# Fitting a minibinder to ribonuclease VapC

How does a small helical protein grip a surface where nonpolar side chains, acidic groups and exposed backbone lie side by side? Covering nonpolar atoms usually pays, but polar groups stripped of water need new partners. That is the problem posed by this site on our target, ribonuclease VapC from Pseudomonadota.

Target sequence: MGNEPVIVLDTHALVWWLTGGSALSHAAKQAIAEAAQEAPVVVSAISILEIVTAVRRGRLQFARLVERWLADAHLLPELCFAPVSAEIAQLAGSLGQELHGDPADRIIAATAIILGCSLVTADEKLRTCRALTTVW

Starting binder, 88 residues: NKRPLTKAEKAAVLLGIEAFKDMFRAFKIFKGVRKILKKYAKAGKPLELARKDVEELAKNYEGEDRAKVFQYFERLKAEMEAEIAAAQ

All structures and binding effects here are computed, and experiments might show something different. Each round swaps binder residues in the reference, the best design so far, which is replaced only when a variant outranks it.

## K7Q

What does K7Q do in the binder's first helix? Predicted binding is essentially unchanged, so the reference stays. Lys7 has no consistent partner, whereas Gln7 lies against target Glu4, Pro5 and Val6 and hydrogen-bonds to the Gly116 backbone. New contacts need not bring a net gain.

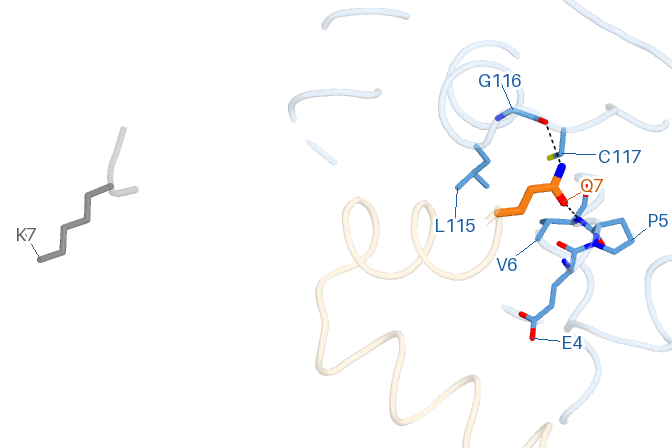
K7Q near target Glu4, Pro5, Val6 and Gly116, with the old side chain gray, the new one orange and target residues blue. The close-ups each come from a single predicted structure, whose polar contacts are dashed; the text follows the consensus of the predictions, so the two can differ.

## F30E

How does F30E fare in the second helix? Predicted affinity decreases sharply. Phe30 rests on target Pro77 and Glu78, and with glutamate the binder cannot be placed reliably. The swap probably both uncovers the proline and sets one negative charge against another.

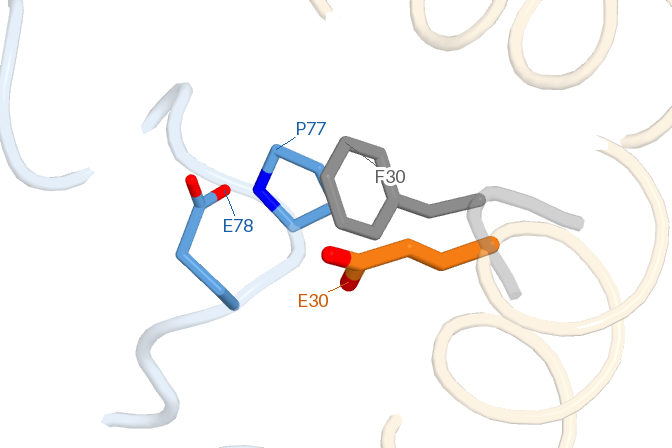
F30E overlaid on the earlier pose, beside target Pro77 and Glu78.

## F27Q

And F27Q, one helical turn away? The modelled interaction gets much weaker. Phe27 spans two target loops, touching Glu38, Ala39 and Pro40 in one and Glu78 in the other. Glutamine leaves the binding geometry uncertain, suggesting that a flexible amide cannot replace this broad nonpolar face.

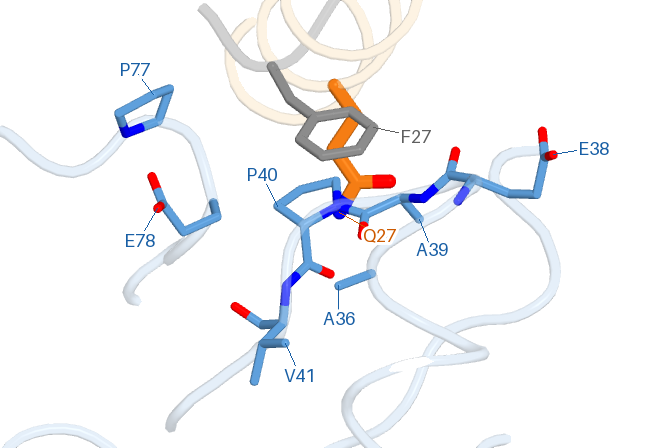
F27Q on the earlier pose, among target Glu38, Ala39, Pro40 and Glu78.

## R3M, F27N and Y72Q

What comes of combining R3M, F27N and Y72Q? The set is computed to be highly unfavorable, with no dependable placement. Binder Arg3, in a loop, has no regular partner to lose, but the Phe27 ring disappears, as does the fourth helix's Tyr72 ring against target Pro77. Those losses are plausible causes, though their shares cannot be separated.

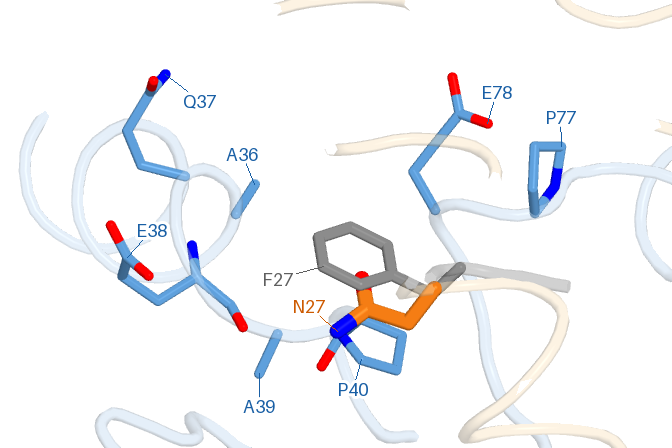
F27N on the earlier pose, near target Glu38, Pro40 and Pro77.

## R34V

What happens with R34V in the second helix? Predicted binding is reduced. Arg34 hydrogen-bonds to the backbone of target Ala36 and Gln37, and with valine the pose becomes doubtful. Valine's side chain cannot make such bonds, and its branching suits helices poorly; either could matter.

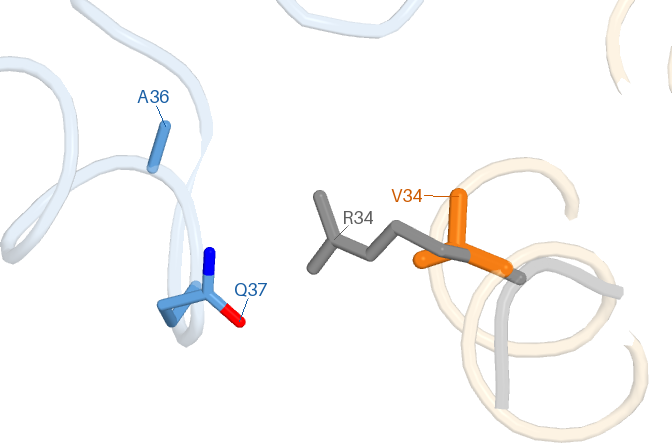
R34V on the earlier pose, beside target Ala36 and Gln37.

## R3Q, F24Q and F27G

Where do R3Q, F24Q and F27G take us? Predicted affinity decreases greatly, and no clear binding mode emerges. Binder Arg3 is not engaged, but Phe24 and Phe27 both cover target Ala39 and Pro40. Removing both rings probably exposes that patch, and glycine may also loosen the helix.

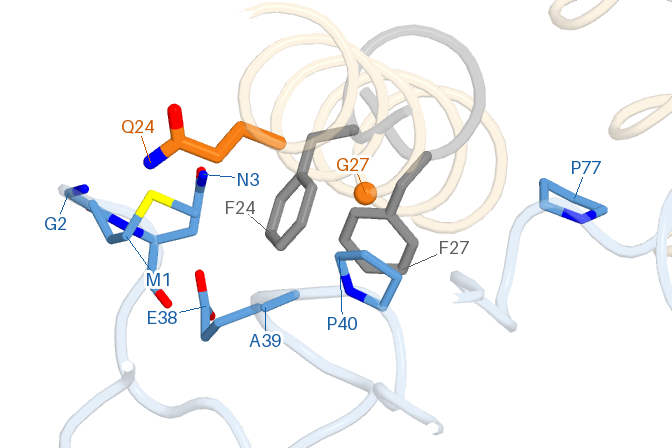
F27G and F24Q on the earlier pose, near target Asn3, Ala39 and Pro40.

## E9D

Does E9D, which shortens an acid in the first helix, matter? Predicted binding is improved, and this becomes the reference. Neither Glu9 nor Asp9 consistently touches the target. Elsewhere, binder Arg34 settles against target Gln37 while binder Phe27 leaves target Glu78, but these changes do not clearly explain the gain.

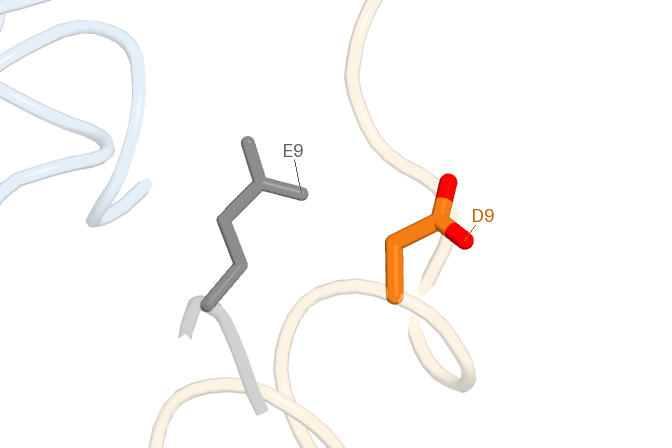
E9D, with no target residue close enough to draw.

## F24M

What does F24M do in the second helix? The modelled interaction gets weaker. In this reference, Phe24 meets target Pro5 and Pro40, while Met24 only grazes Pro40. Binder Leu14 and Leu15 gain contacts, but binder Ala26 leaves target Pro77 and binder Lys38 loses its hydrogen bond to target Gln37. A flat ring may suit the prolines better in this pose.

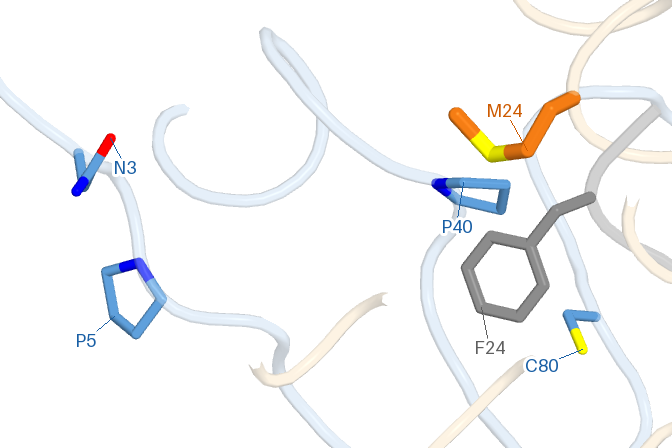
F24M near target Pro5 and Pro40.

## F24K

And F24K at the same position? It is predicted to be harmful. Lys24 lies against target Asn3 instead of the two prolines, and binder Ala26 again leaves target Pro77. As with methionine, contacts gained elsewhere apparently fail to repay the loss of the ring.

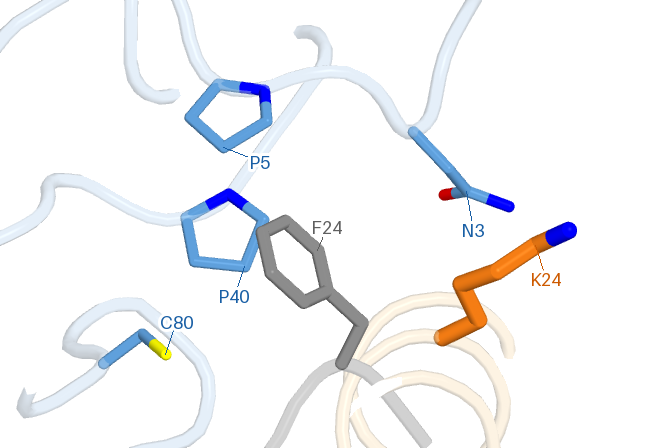
F24K near target Asn3, Pro5 and Pro40.

## F24M, R34N and K38E

What if F24M comes with R34N and K38E? Predicted binding is greatly reduced, and the placement is unreliable. Besides the Phe24 ring, the binder gives up Arg34 and Lys38, its hydrogen-bond donors to target Ala36 and Gln37. A less positive helix may also suit nearby target Glu38 poorly, though no single cause is isolated.

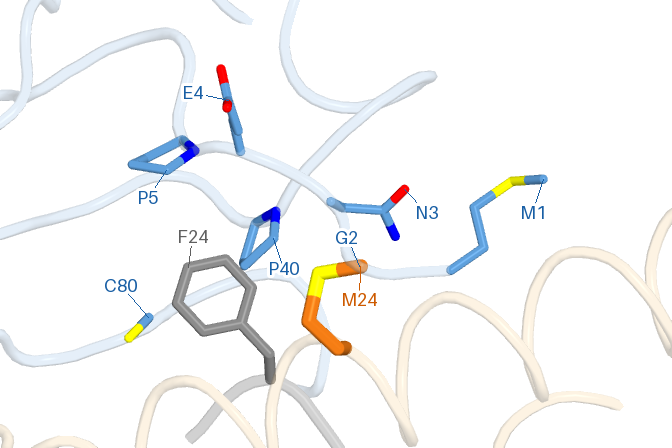
F24M on the earlier pose, near target Asn3, Pro5 and Pro40.

## A11L

How does A11L play out in the first helix? Predicted affinity increases greatly, giving a new reference. Ala11 makes no lasting contact, whereas Leu11 reaches target Leu115, plausibly burying more nonpolar surface.

The binder also shifts, bringing its Lys7, Ala8 and Lys10 against target Val6, Met1 and Leu115, respectively, while some second-helix contacts lapse. The benefit may therefore extend beyond one leucine pair.

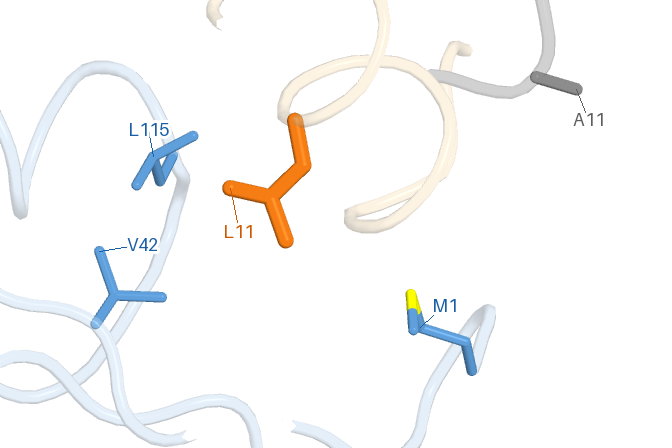
A11L on the new pose, near target Met1, Val42 and Leu115.

## F27W

What does the larger ring of F27W bring? The swap is computed to be unfavorable. Trp27 keeps target Glu38, Ala39 and Pro40 and adds Gln37, but loses Glu78, which binder Phe27 touches in this reference. Fitting between the two loops seems to count for more than ring size.

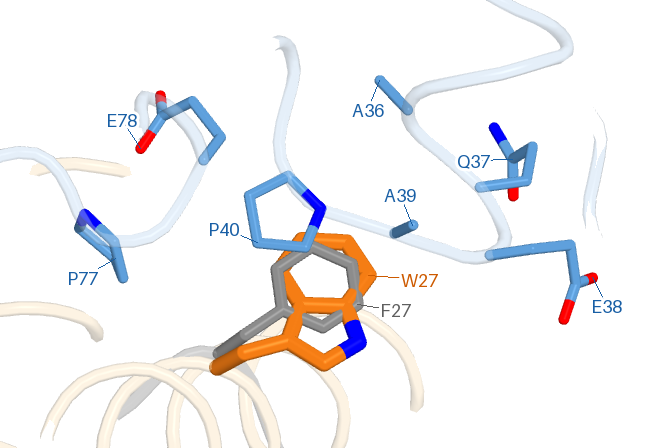
F27W among target Gln37, Glu38, Ala39, Pro40 and Glu78.

## R34Q

What follows from R34Q? It is predicted to be harmless, though no improvement, so the reference keeps arginine. Gln34 loses the bonds to the backbone of target Ala36 and Gln37. Meanwhile, binder Lys31 leaves its salt bridge with target Glu38 to engage those same residues. This compensation may be why glutamine is tolerated where valine, in an earlier reference, is not.

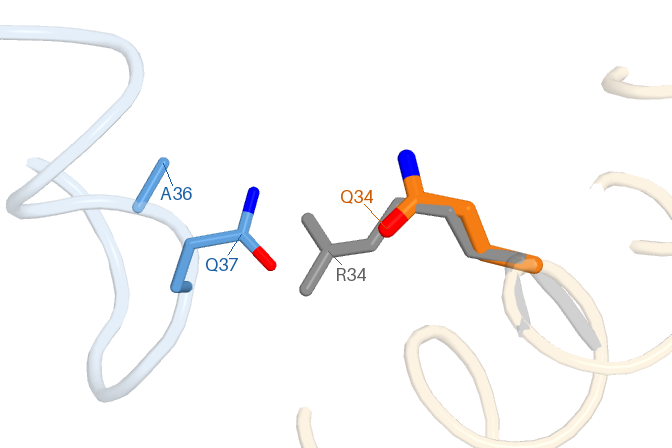
R34Q beside target Ala36 and Gln37.

## F27A

What about F27A, which leaves a methyl group? The modelled interaction gets far weaker, with no trustworthy pose. Alanine favors helices, so the likely trouble is the gap left against target Glu38, Ala39, Pro40 and Glu78.

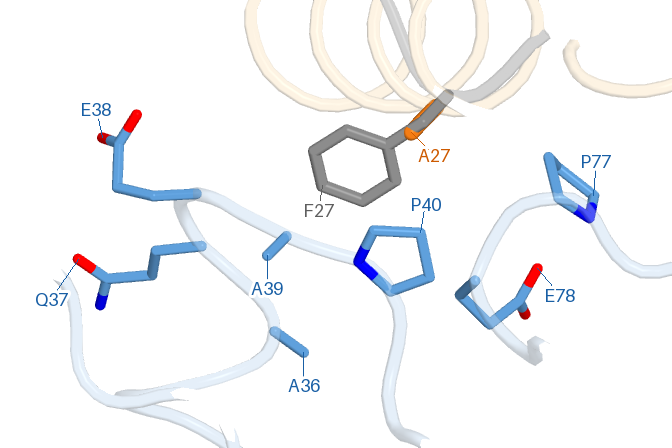
F27A on the earlier pose, among target Glu38, Ala39, Pro40 and Glu78.

## Y72W

How does the fourth helix take Y72W? The swap is predicted to be very harmful. Tyr72 sits against target Pro77, while the tryptophan variant has no well-defined placement. The bulkier ring may crowd the interface or the binder's own helices, but an uncertain structure cannot settle that.

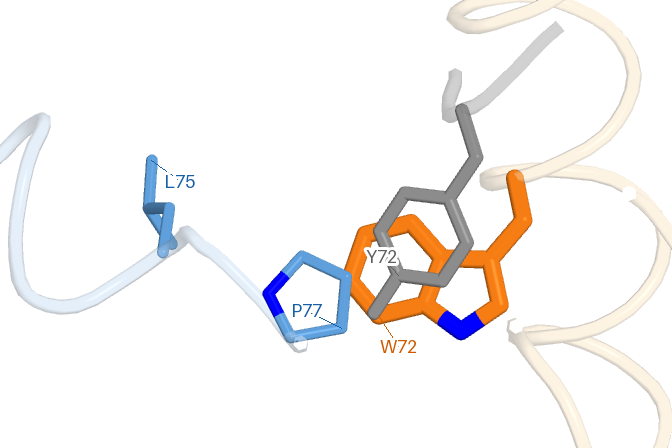
Y72W near target Leu75 and Pro77.

## F30N

What is the effect of F30N? Predicted affinity decreases. Asn30 still touches target Pro77 and hydrogen-bonds to Glu78, where the ring lay against both. Binder Arg34 trades its backbone bonds for a salt bridge to target Glu78, which loses contact with binder Phe27. The new polar links apparently cannot replace the ring's coverage.

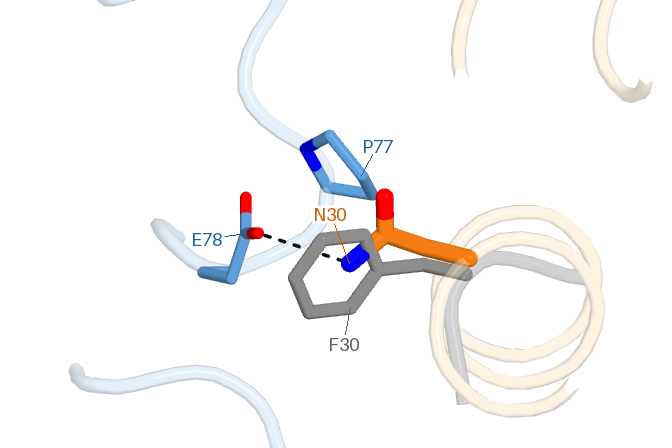
F30N beside target Pro77 and Glu78.

## K10Q, L11K and L15F

What do K10Q, L11K and L15F do together in the first helix? Predicted binding is sharply reduced. Binder positions 10 and 11 both release target Leu115, and position 15 moves from target Cys80 to Glu87 as the binder repositions. Putting a charge in place of Leu11 is a reasonable suspect, given A11L, but all three swaps could contribute.

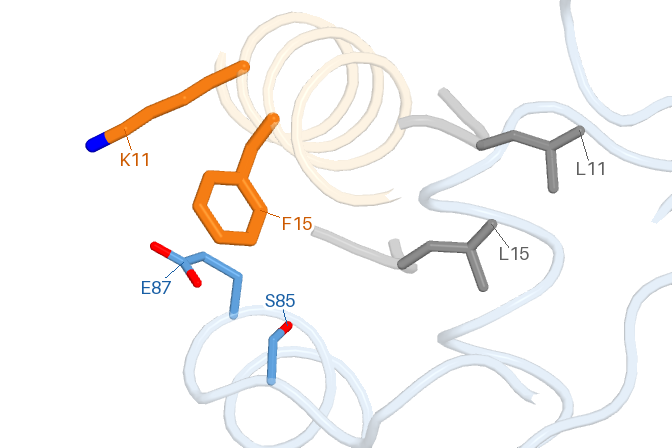
L15F and L11K on the new pose, with target Ser85 and Glu87.

## A26K

Does A26K in the second helix change anything? It is computed to be favorable and joins the reference. Both Ala26 and Lys26 merely brush target Pro77, so the contacts offer no explanation. Longer-range attraction to the target's acidic groups is one possibility.

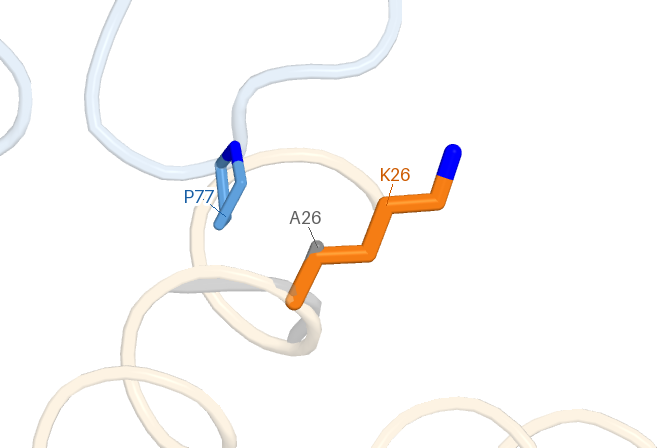
A26K beside target Pro77.

## K7Q, A8M and F24M

How do K7Q, A8M and F24M behave together? The modelled interaction gets stronger, and all three are kept. Where Lys7 touches target Val6, Gln7 nestles among Glu4, Val6, Gly116 and Cys117. Its backbone hydrogen-bonds to target Glu4, and its side chain to the backbone of Val6 and Gly116.

Binder position 8 exchanges target Met1 for Ala39. Met24 only skims target Glu38 and Pro40, where Phe24 covers Met1, Ala39 and Pro40, and binder Glu79 approaches the like-charged target Glu78. Alone in earlier references, K7Q is neutral and F24M unfavorable, so the gain may reflect A8M, the altered pose or the combination.

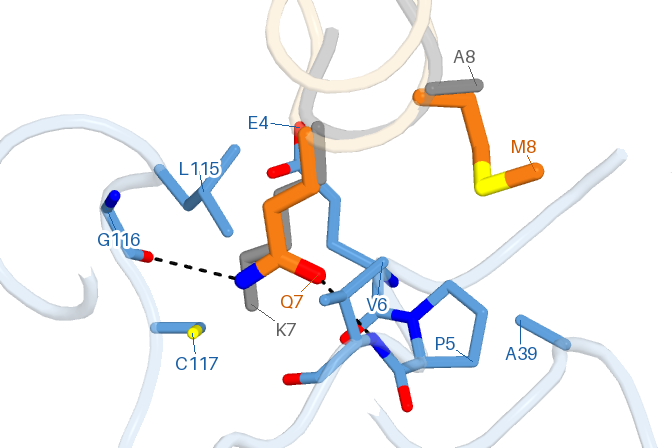
K7Q and A8M near target Glu4, Val6, Ala39, Gly116 and Cys117.

## K7Q, A8M, E9D, A11L, F24M and A26K together

The best design overall carries these six swaps. Its predicted binding is greatly improved over the start, and its interface is modelled with confidence.

Final sequence: NKRPLTQMDKLAVLLGIEAFKDMMRKFKIFKGVRKILKKYAKAGKPLELARKDVEELAKNYEGEDRAKVFQYFERLKAEMEAEIAAAQ

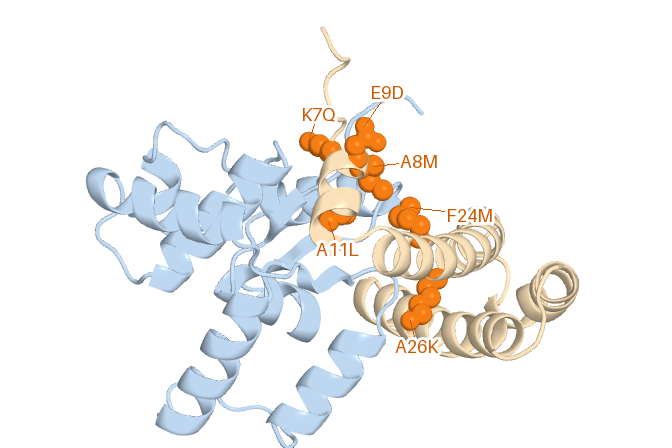
The final complex, with the target pale blue, the binder pale orange and side chains that differ from the start as orange spheres.

So what does VapC want from a binder? The predictions favor phenylalanine at binder position 27, between the target's Glu38–Pro40 loop and Glu78, with binder Phe30 and Tyr72 around target Pro77. They also favor leucine at binder position 11, against target Val42 and Leu115. Binder Leu14, Leu15 and Met23 extend that nonpolar face, although none is tested alone.

Around it, binder Gln7 and Arg34 bond to target backbone, while binder Lys31 and Arg75 pair with target Glu38 and Glu78. Binder position 34 can accept glutamine, and the preference at 24 appears to depend on context. The predictions argue against small or polar replacements for the binder's central rings, tryptophan at 27 or 72, valine at 34, an acid facing target Glu78 and, less certainly, a charge at 11.